Client: The target is a Uma2 family endonuclease from Cyanophyceae: GEDVNGRFVETLAEESLVPIYPLGSTTFKRPQLSGAEPDECFYIDNIEAVRGKKRLDLNEDPAPDLVIEIDVTSSSQNRLQVYADLGVAEVWVYNGESLVIQQLQNGTYITSPTSQFFPNLPILEIAIFLQQAGQTDYLELVKAFRNWVRSQLKK

The starting nanobody is: QVQLVESGGGLVQAGGSLRLSCAASGFTFSIRIMHWYRQAPGKEREWVAAIRGDVGIPHYADSVKGRFTISRDNAKNTVYLQMNSLKPEDTAVYYCNVNVYTRVLGRTEYWGQGTQVTVSA

Modelled complex:
């Protein structure tokens, strides 16, 4: 479940030549995210501010650039407000069927058809692969996803 | 085309202050994290500060924390670095930096040409 989401973002970054610094939810020292812990988070533009730090304190360190949420409960809306207050630039929310991209603009999230970090890829179509998690062999799913990413970048 | 133009450098005595500016164009400034870096003669370029786009949340390298303040004006597409309590070790060329993401080029990193800051003892 959660491993597939992180693996997909890493695959996107590798194929797109976008540097990322992935962090699990247990990396943070402070409980600012404890009631809204993301399933995966990544630093993309703010890597230098966090480079080499084993643990982060969101009172002093930047929030992640990208957060991935798997929305299996109604509490995801509360998490979005926490992320907006922290300044998380983009949130991907997967509800088991579809993927929504939320981009921070003027202190609130606006739904977007595209990612600001992967503008040359149809990120919402990743939902097709996410729906296969747990239904298809993990490694075969990741391989299929990578091939799909490569095919999209050749366009 | 993306352009970053730094200004405000100069010669100042230790303990003094300078304010650097970086005028930006050719991308959606308000959503991009803006960075300052510096490079002293014979040393590697080092990161100094960053400021996030929408809310303007700043972050600093330990060596400048408490002395430097990064800020931005999204209406003018300009990022600033207020440098107080300057030390001779702050002597460097200061560079503005941004990563821009486009459909055609993907991620591209841009640098200004730099502005010299010299702090005399």
């Amino acid at each position: 479940g959660e491993d597939v989401n992180g693996r997909f973002v890493e695959t996107l970054a590798e194929e797109s030549l976008v540097p990322i610094y992935p962090l699990g939810s247990t990396t943070f020292k402070r409980p600012q995210l404890s009631g809204a812990e993301p399933d995966e988070c990544f630093y993309i533009d703010n890597i230098e501010a966090v480079r080499g730090k084993k643990r982060l304190d969101l009172n002093e360190d930047p929030a992640p650039d990208l957060v991935i949420e798997i929305d299996v409960t109604s509490s995801s809306q509360n998490r979005l407000q926490v992320y907006a207050d922290l300044g998380v630039a983009e949130v991907w929310v997967y509800n088991g069927e579809s993927l929504v991209i939320q981009q921070l603009q003027n202190g609130t999230y606006i739904t977007s058809p595209t990612s600001q970090f992967f503008p040359n890829l149809p990120i919402l179509e990743i939902a097709i692969f996410l729906q296969q998690a747990g239904q298809t062999d993990y490694l075969e799913l990741v391989k299929a996803f990578r091939n799909w990413v490569r095919s999209q970048l050749k366009k | 085309q993306v352009q970053l133009v730094e200004s405000g450098g100069g010669l100042v005595q230790a303990g003094g202050s300078l304010r650097l500016s970086c005028a930006a164009s050719g991308f959606t400034f308000s959503i991009r994290i803006m960075h300052w870096y510096r490079q002293a003669p014979g040393k590697e370029r080092e990161w100094v500060a960053a400021i996030r786009g929408d809310v303007g949340i700043p972050h600093y390298a330990d060596s400048v924390k408490g002395r430097f303040t990064i800020s931005r004006d999204n209406a003018k597409n300009t990022v600033y670095l207020q440098m107080n309590s300057l030390k001779p070790e702050d002597t460097a060329v200061y560079y503005c930096n941004v990563n821009v993401y486009t459909r055609v080029l993907g991620r591209t990193e841009y640098w200004g040409q730099g502005t010299q800051v010299t702090v005399s003892a």

Consultant: Every structure and effect here comes from computational prediction, with nothing measured in a laboratory.

Client: With p.Arg32Leu, numbering sequentially along each chain, would the binder hold the target more firmly?

Consultant: No, about as firmly as before in the prediction, so the starting design remains the incumbent. In CDR1, Arg32 forms a salt bridge with target Asp45 and a hydrogen bond to target Gln116, whereas leucine finds no lasting partner. Elsewhere, binder Tyr37 and Arg52 gain packing against target Glu48 and Ala89, while Arg52 loses its salt bridge to target Asp65 and binder Asp54 leaves target Gln105. These changes may roughly cancel.

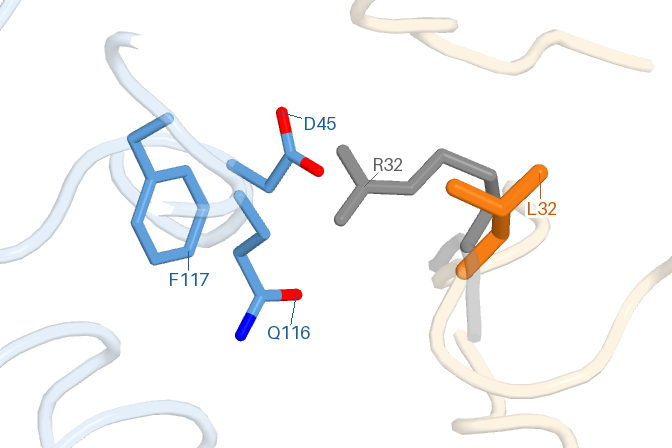
The p.Arg32Leu site, with the old side chain gray, the new one orange, and target Asp45, Gln116 and Phe117 blue. In every panel, a dashed line is a polar contact in that particular model; a bond that most other predictions lack is treated as absent in the text.

Client: Does p.Gly106Asn disrupt association with the target?

Consultant: Yes, predicted association weakens, and glycine stays. This CDR3 residue only grazes target Asn120, and the variant cannot be placed reliably. The loop may need a backbone shape that glycine adopts more easily.

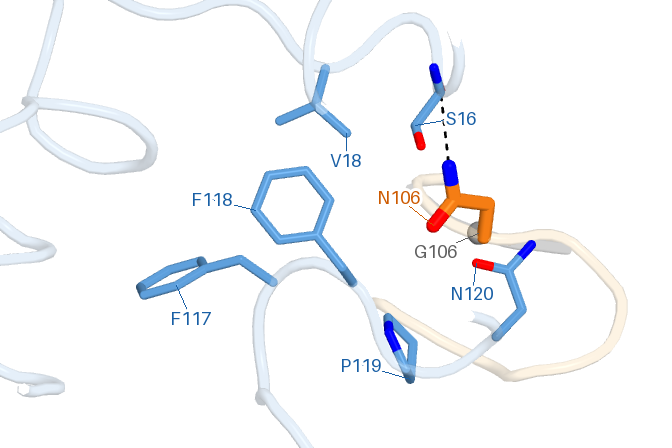
The p.Gly106Asn site, with target Val18, Pro119 and Asn120.

Client: Is p.Arg103Glu a good or bad idea for binding?

Consultant: A good idea: predicted affinity rises, and this variant becomes the incumbent. Arg103 in CDR3 merely brushes target Pro119 and Asn120, while glutamate rests against Pro119. No new salt bridge appears, so the shorter side chain's fit may matter more than its reversed charge.

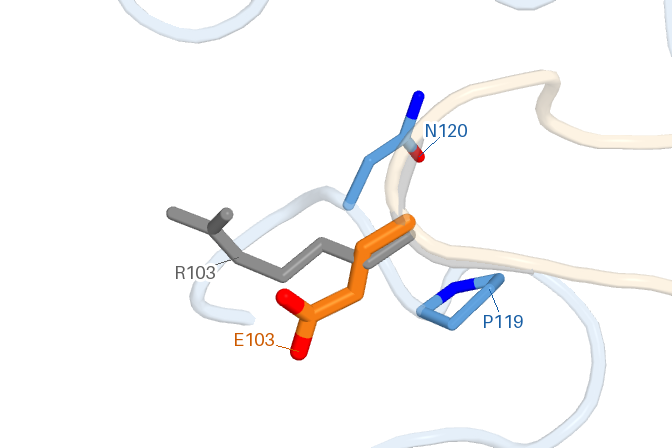
The p.Arg103Glu site, with target Pro119 and Asn120.

Client: Say whether combining p.Arg32Gly, p.Ala50Glu, p.Val55Leu and p.Tyr101Phe raises binding.

Consultant: It doesn't; predicted binding falls sharply, and the incumbent stands. No dependable pose emerges. Glycine cannot reproduce Arg32's salt bridge, and phenylalanine lacks the hydroxyl of CDR3's Tyr101, which hydrogen-bonds to target Asp45. In CDR2, Ala50 lightly touches target Asn46 and Val55 has no regular partner. No single substitution can be blamed.

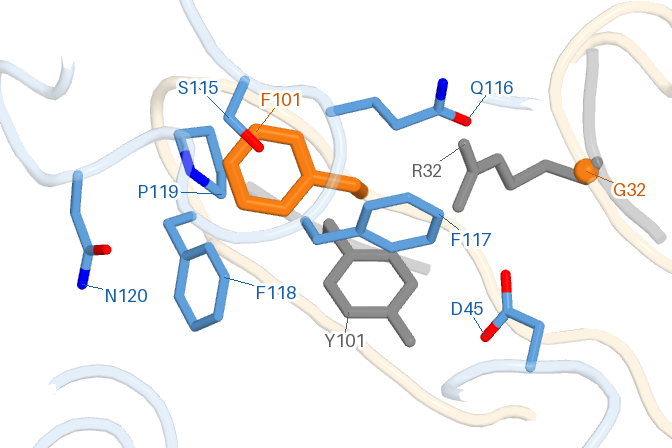
The p.Tyr101Phe and p.Arg32Gly sites, overlaid on the earlier pose, with target Asp45, Gln116, Phe117 and Pro119.

Client: Would p.Arg32Tyr, p.Ile33Ala, p.Asn99Lys and p.Glu103Val together give a firmer hold?

Consultant: No, the modelled hold is far weaker, and none is kept. In the incumbent, Arg32, Ile33 and, marginally, Asn99 all meet target Asp45, while Glu103 lies against target Pro119. Changing so much around one aspartate may be costly, but the variant has no trustworthy pose to confirm that.

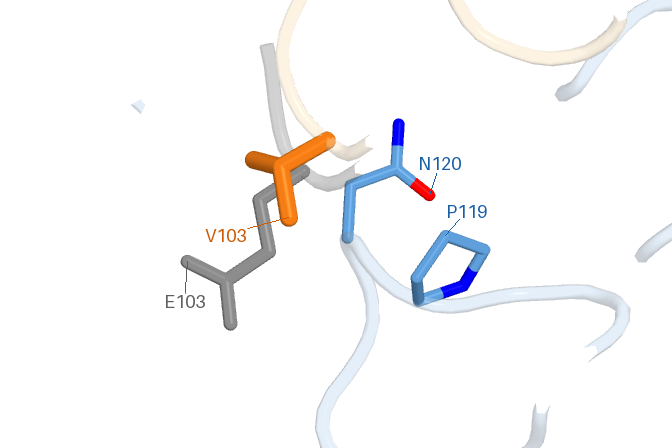
The p.Glu103Val site, with target Pro119 and Asn120.

Client: Does the set p.Ile31Ser, p.Arg52Ser, p.Tyr101Glu and p.Arg107Tyr disrupt association?

Consultant: Yes, severely in the prediction, so the incumbent stays. Binder Ile31 has no stable contact, but Arg52 pairs with target Asp65, Arg107 lies against target Val18 and Pro119, and Tyr101 covers target Asp45, Gln116, Phe117 and Pro119. Glutamate at 101 would replace a ring with a negative charge near Asp45. Repulsion is plausible, although the variant's placement is uncertain and the substitutions cannot be separated.

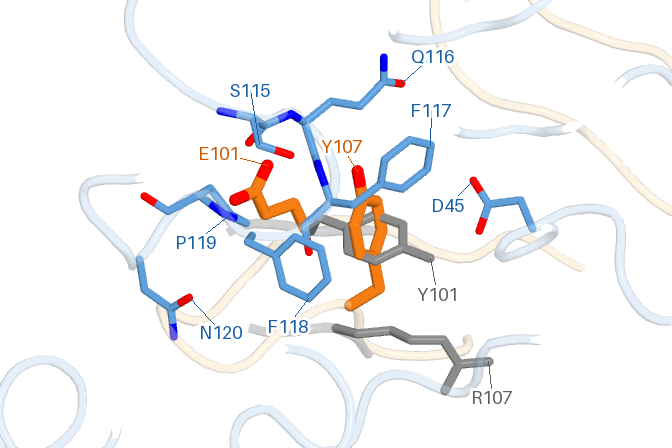
The p.Tyr101Glu and p.Arg107Tyr sites, overlaid on the earlier pose, with target Asp45, Gln116, Phe117 and Pro119.

Client: And p.Arg32Tyr alone: good idea or bad?

Consultant: Bad; predicted binding drops, and arginine stays. Tyrosine gives up the links to target Asp45 and Gln116, although binder Arg107 now pairs with Asp45. Leucine loses the same links without a penalty in the starting design, so the bulky ring may simply be harder to accommodate.

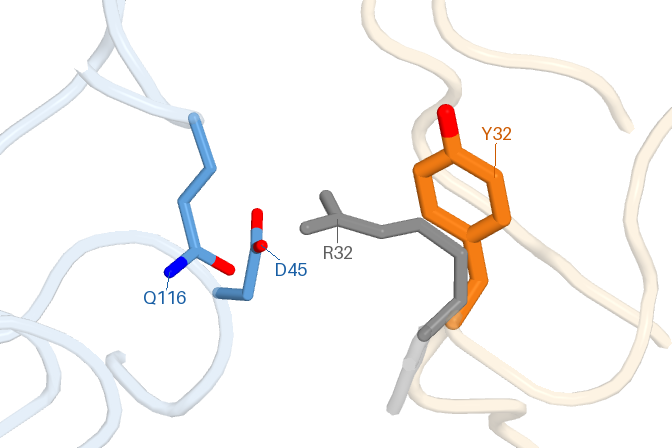
The p.Arg32Tyr site, with target Asp45 and Gln116.

Client: Tell me whether p.Thr102Val raises binding.

Consultant: It doesn't; it lowers computed binding and is dropped. Either residue at this CDR3 position only skims target Pro119, but with valine, neighbouring binder Glu103 loses its packing on that proline. The two side chains are similar in size, so threonine's hydroxyl may help position the loop.

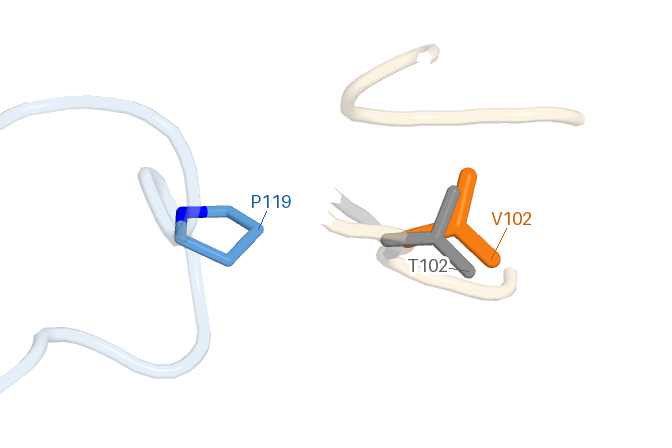
The p.Thr102Val site, with target Pro119.

Client: Would the binder hold on more firmly with p.Leu105Ile?

Consultant: No, the expected hold is about the same, and the incumbent keeps leucine. Leu105 in CDR3 has no persistent target contact, and isoleucine only just reaches target Asn120. Moving a branch on such a peripheral side chain probably matters little.

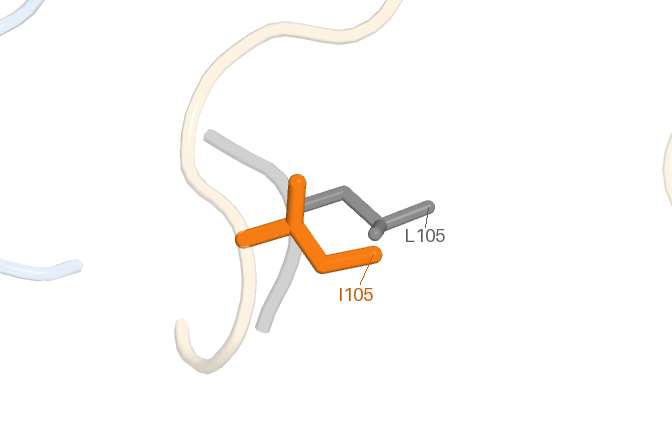
The p.Leu105Ile site, with no target residue near enough to draw.

Client: Does p.Asn99Lys by itself disrupt association?

Consultant: Yes, modelled association suffers greatly, so asparagine stays. Both residues make only glancing contact from CDR3 to target Asp45, but with lysine, binder Arg32 loses its salt bridge there. A longer, positive side chain may disturb the arrangement around the aspartate. An opposite charge nearby does not guarantee a useful pair.

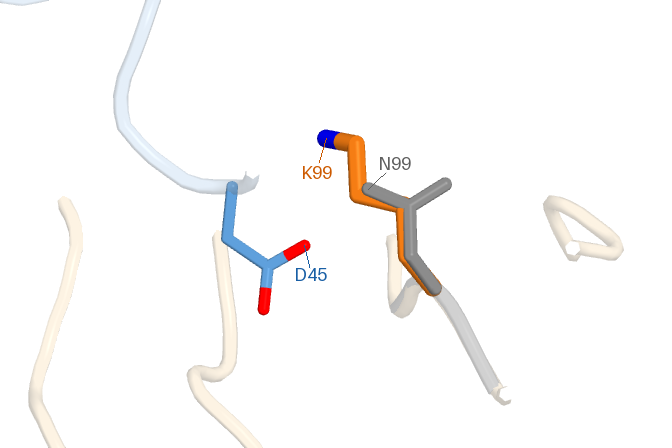
The p.Asn99Lys site, with target Asp45.

Client: How about p.Ile33Val: good or bad for binding?

Consultant: Good; computed affinity rises, making this the incumbent. Valine keeps isoleucine's packing from CDR1 against target Asp45 with one carbon fewer, while binder Tyr101 loses its packing against target Gln116. Relief of crowding is possible, but the contacts do not explain the gain.

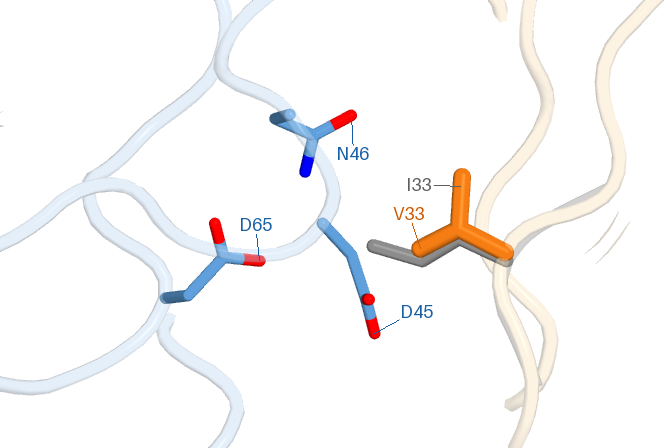
The p.Ile33Val site, with target Asp45, Asn46 and Asp65.

Client: Say whether p.Ile31Phe, p.Arg32Tyr, p.Asp54Asn and p.Tyr101Trp together raise binding.

Consultant: They don't; predicted binding is much lower, and none carries forward. In the incumbent, Ile31 grazes target Gln116, Arg32 and Tyr101 engage target Asp45, and Asp54 hydrogen-bonds to the target backbone at Asn106 and Gly107. The variant has no convincing pose. Its larger aromatic groups may crowd the interface, and Tyr32 is already unfavorable alone, but each substitution's share is unknown.

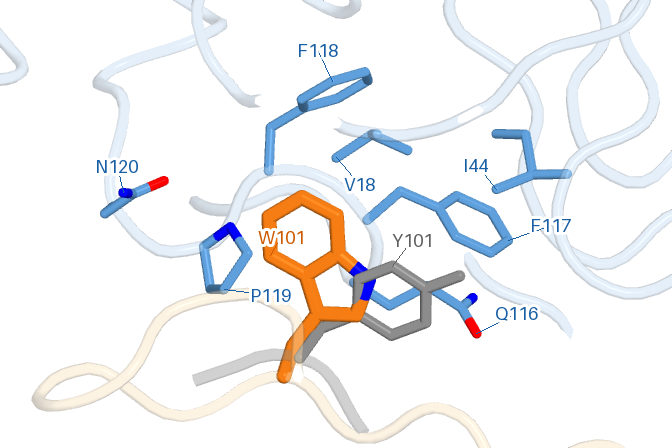
The p.Tyr101Trp site, overlaid on the earlier pose, with target Val18, Ile44, Phe117 and Pro119.

Client: With p.Arg52Asp, p.Asp54Trp, p.Val55Gly and p.Glu103Arg, would the hold be firmer?

Consultant: Yes, it is predicted to be firmer, and all four enter the incumbent. In CDR2, position 52 trades arginine's contacts with target Gly87 and Ala89 for an aspartate hydrogen bond to target Asn46. Trp54 lies against target Gln105 and Asn106 and hydrogen-bonds to the backbone of target Leu104, replacing Asp54's bonds to the Asn106 and Gly107 backbone.

Gly55 gives up valine's faint contacts with target Gly87 and Leu104, and the restored Arg103 only brushes target Pro119 and Asn120, where glutamate sits snugly. The broad indole ring may suit this surface, with glycine giving it room. Since glutamate beats arginine at 103 in the earlier comparison, CDR2 is the likelier source of the gain, but no substitution is isolated.

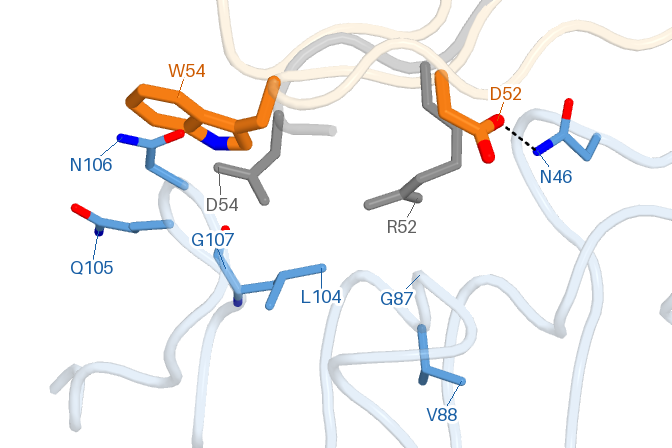
The p.Asp54Trp and p.Arg52Asp sites, with target Asn46, Gly87, Leu104, Gln105 and Asn106.

Client: Does p.Tyr101Trp alone disrupt association?

Consultant: Yes, predicted association is far weaker, and tyrosine stays. Tryptophan retains the packing and adds target Ile44, but hydrogen-bonds to the backbone of target Phe117 instead of to Asp45. Binder Arg32 also loses its salt bridge. Binder His35 and Asn99 gain hydrogen bonds to Asp45, and binder Lys65 pairs with target Glu60, without rescuing the variant. The particular geometry around Asp45 seems to matter more than added contacts.

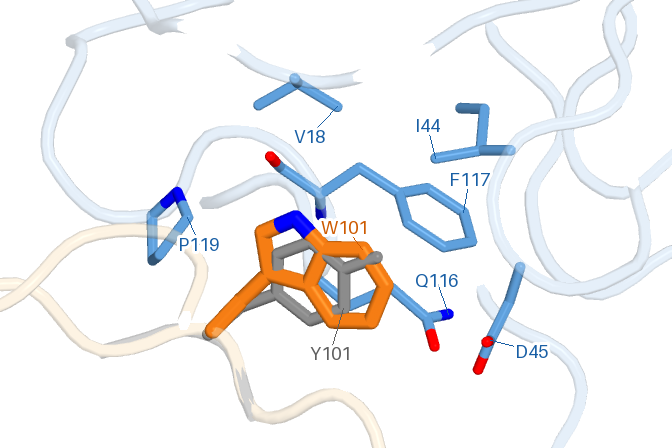
The p.Tyr101Trp site, with target Ile44, Asp45, Phe117 and Pro119.

Client: Is p.Asn99Val a good or bad idea?

Consultant: A bad one; expected binding drops steeply, and the incumbent is unchanged. Asn99 hardly touches target Asp45, yet the valine variant cannot be positioned with confidence. Since lysine also fares badly, a small, neutral, polar side chain may be needed to support this part of CDR3.

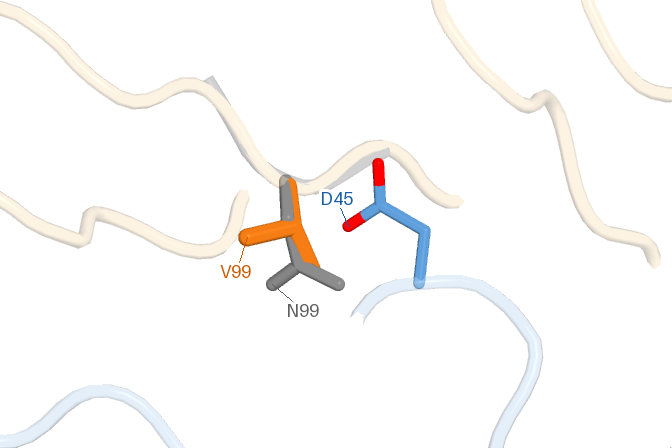
The p.Asn99Val site, overlaid on the earlier pose, with target Asp45.

Client: Say whether p.Tyr101His raises binding.

Consultant: It doesn't; it greatly lowers predicted binding, so tyrosine is retained. Histidine still hydrogen-bonds to target Asp45 and adds a bond to the backbone of target Phe117, but no longer packs against target Gln116. Binder Arg32 loses its salt bridge and shifts its Gln116 hydrogen bond to the backbone. With both larger and smaller rings faring poorly, tyrosine's reach and hydroxyl placement appear important.

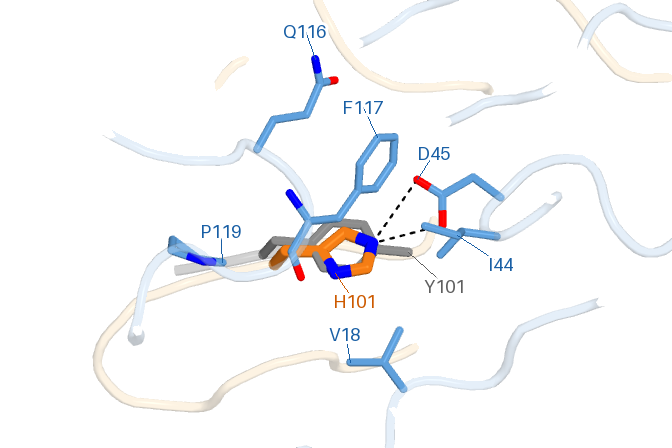
The p.Tyr101His site, with target Asp45, Gln116, Phe117 and Pro119.

Client: Which design comes out best overall?

Consultant: The incumbent carrying p.Ile33Val, p.Arg52Asp, p.Asp54Trp and p.Val55Gly, with position 103 back at arginine. It is predicted to bind far better than the start, with a confidently modelled interface. Its sequence is: QVQLVESGGGLVQAGGSLRLSCAASGFTFSIRVMHWYRQAPGKEREWVAAIDGWGGIPHYADSVKGRFTISRDNAKNTVYLQMNSLKPEDTAVYYCNVNVYTRVLGRTEYWGQGTQVTVSA

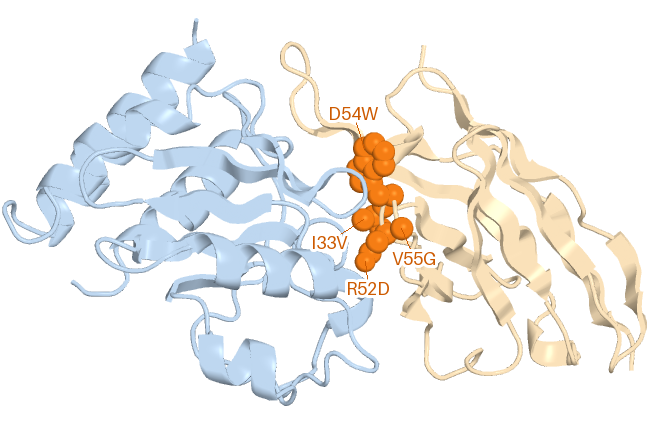
The whole final complex, with the target pale blue, the binder pale orange, and side chains that differ from the start as orange spheres.

Client: What does this target want from a binder?

Consultant: The predictions favor a precise fit around target Asp45. That means binder Tyr101 hydrogen-bonding to it while covering target Gln116, Phe117 and Pro119, compact Val33 alongside, His35 bonding to its backbone, and Asn99 nearby. Arg32 supplies a salt bridge, though leucine is tolerated in the starting design.

In CDR2, they favor Asp52, Trp54 and Gly55 as a set, offering a hydrogen bond to target Asn46 and an aromatic face to target Gln105 and Asn106. Binder Trp47, His59 and Arg107 add packing, though none is varied alone.

They disfavor tyrosine at binder position 32, lysine or valine at 99, tryptophan or histidine at 101, valine at 102 and asparagine at 106. Even CDR3 residues that scarcely meet the target deserve caution, probably because they shape the loop that does.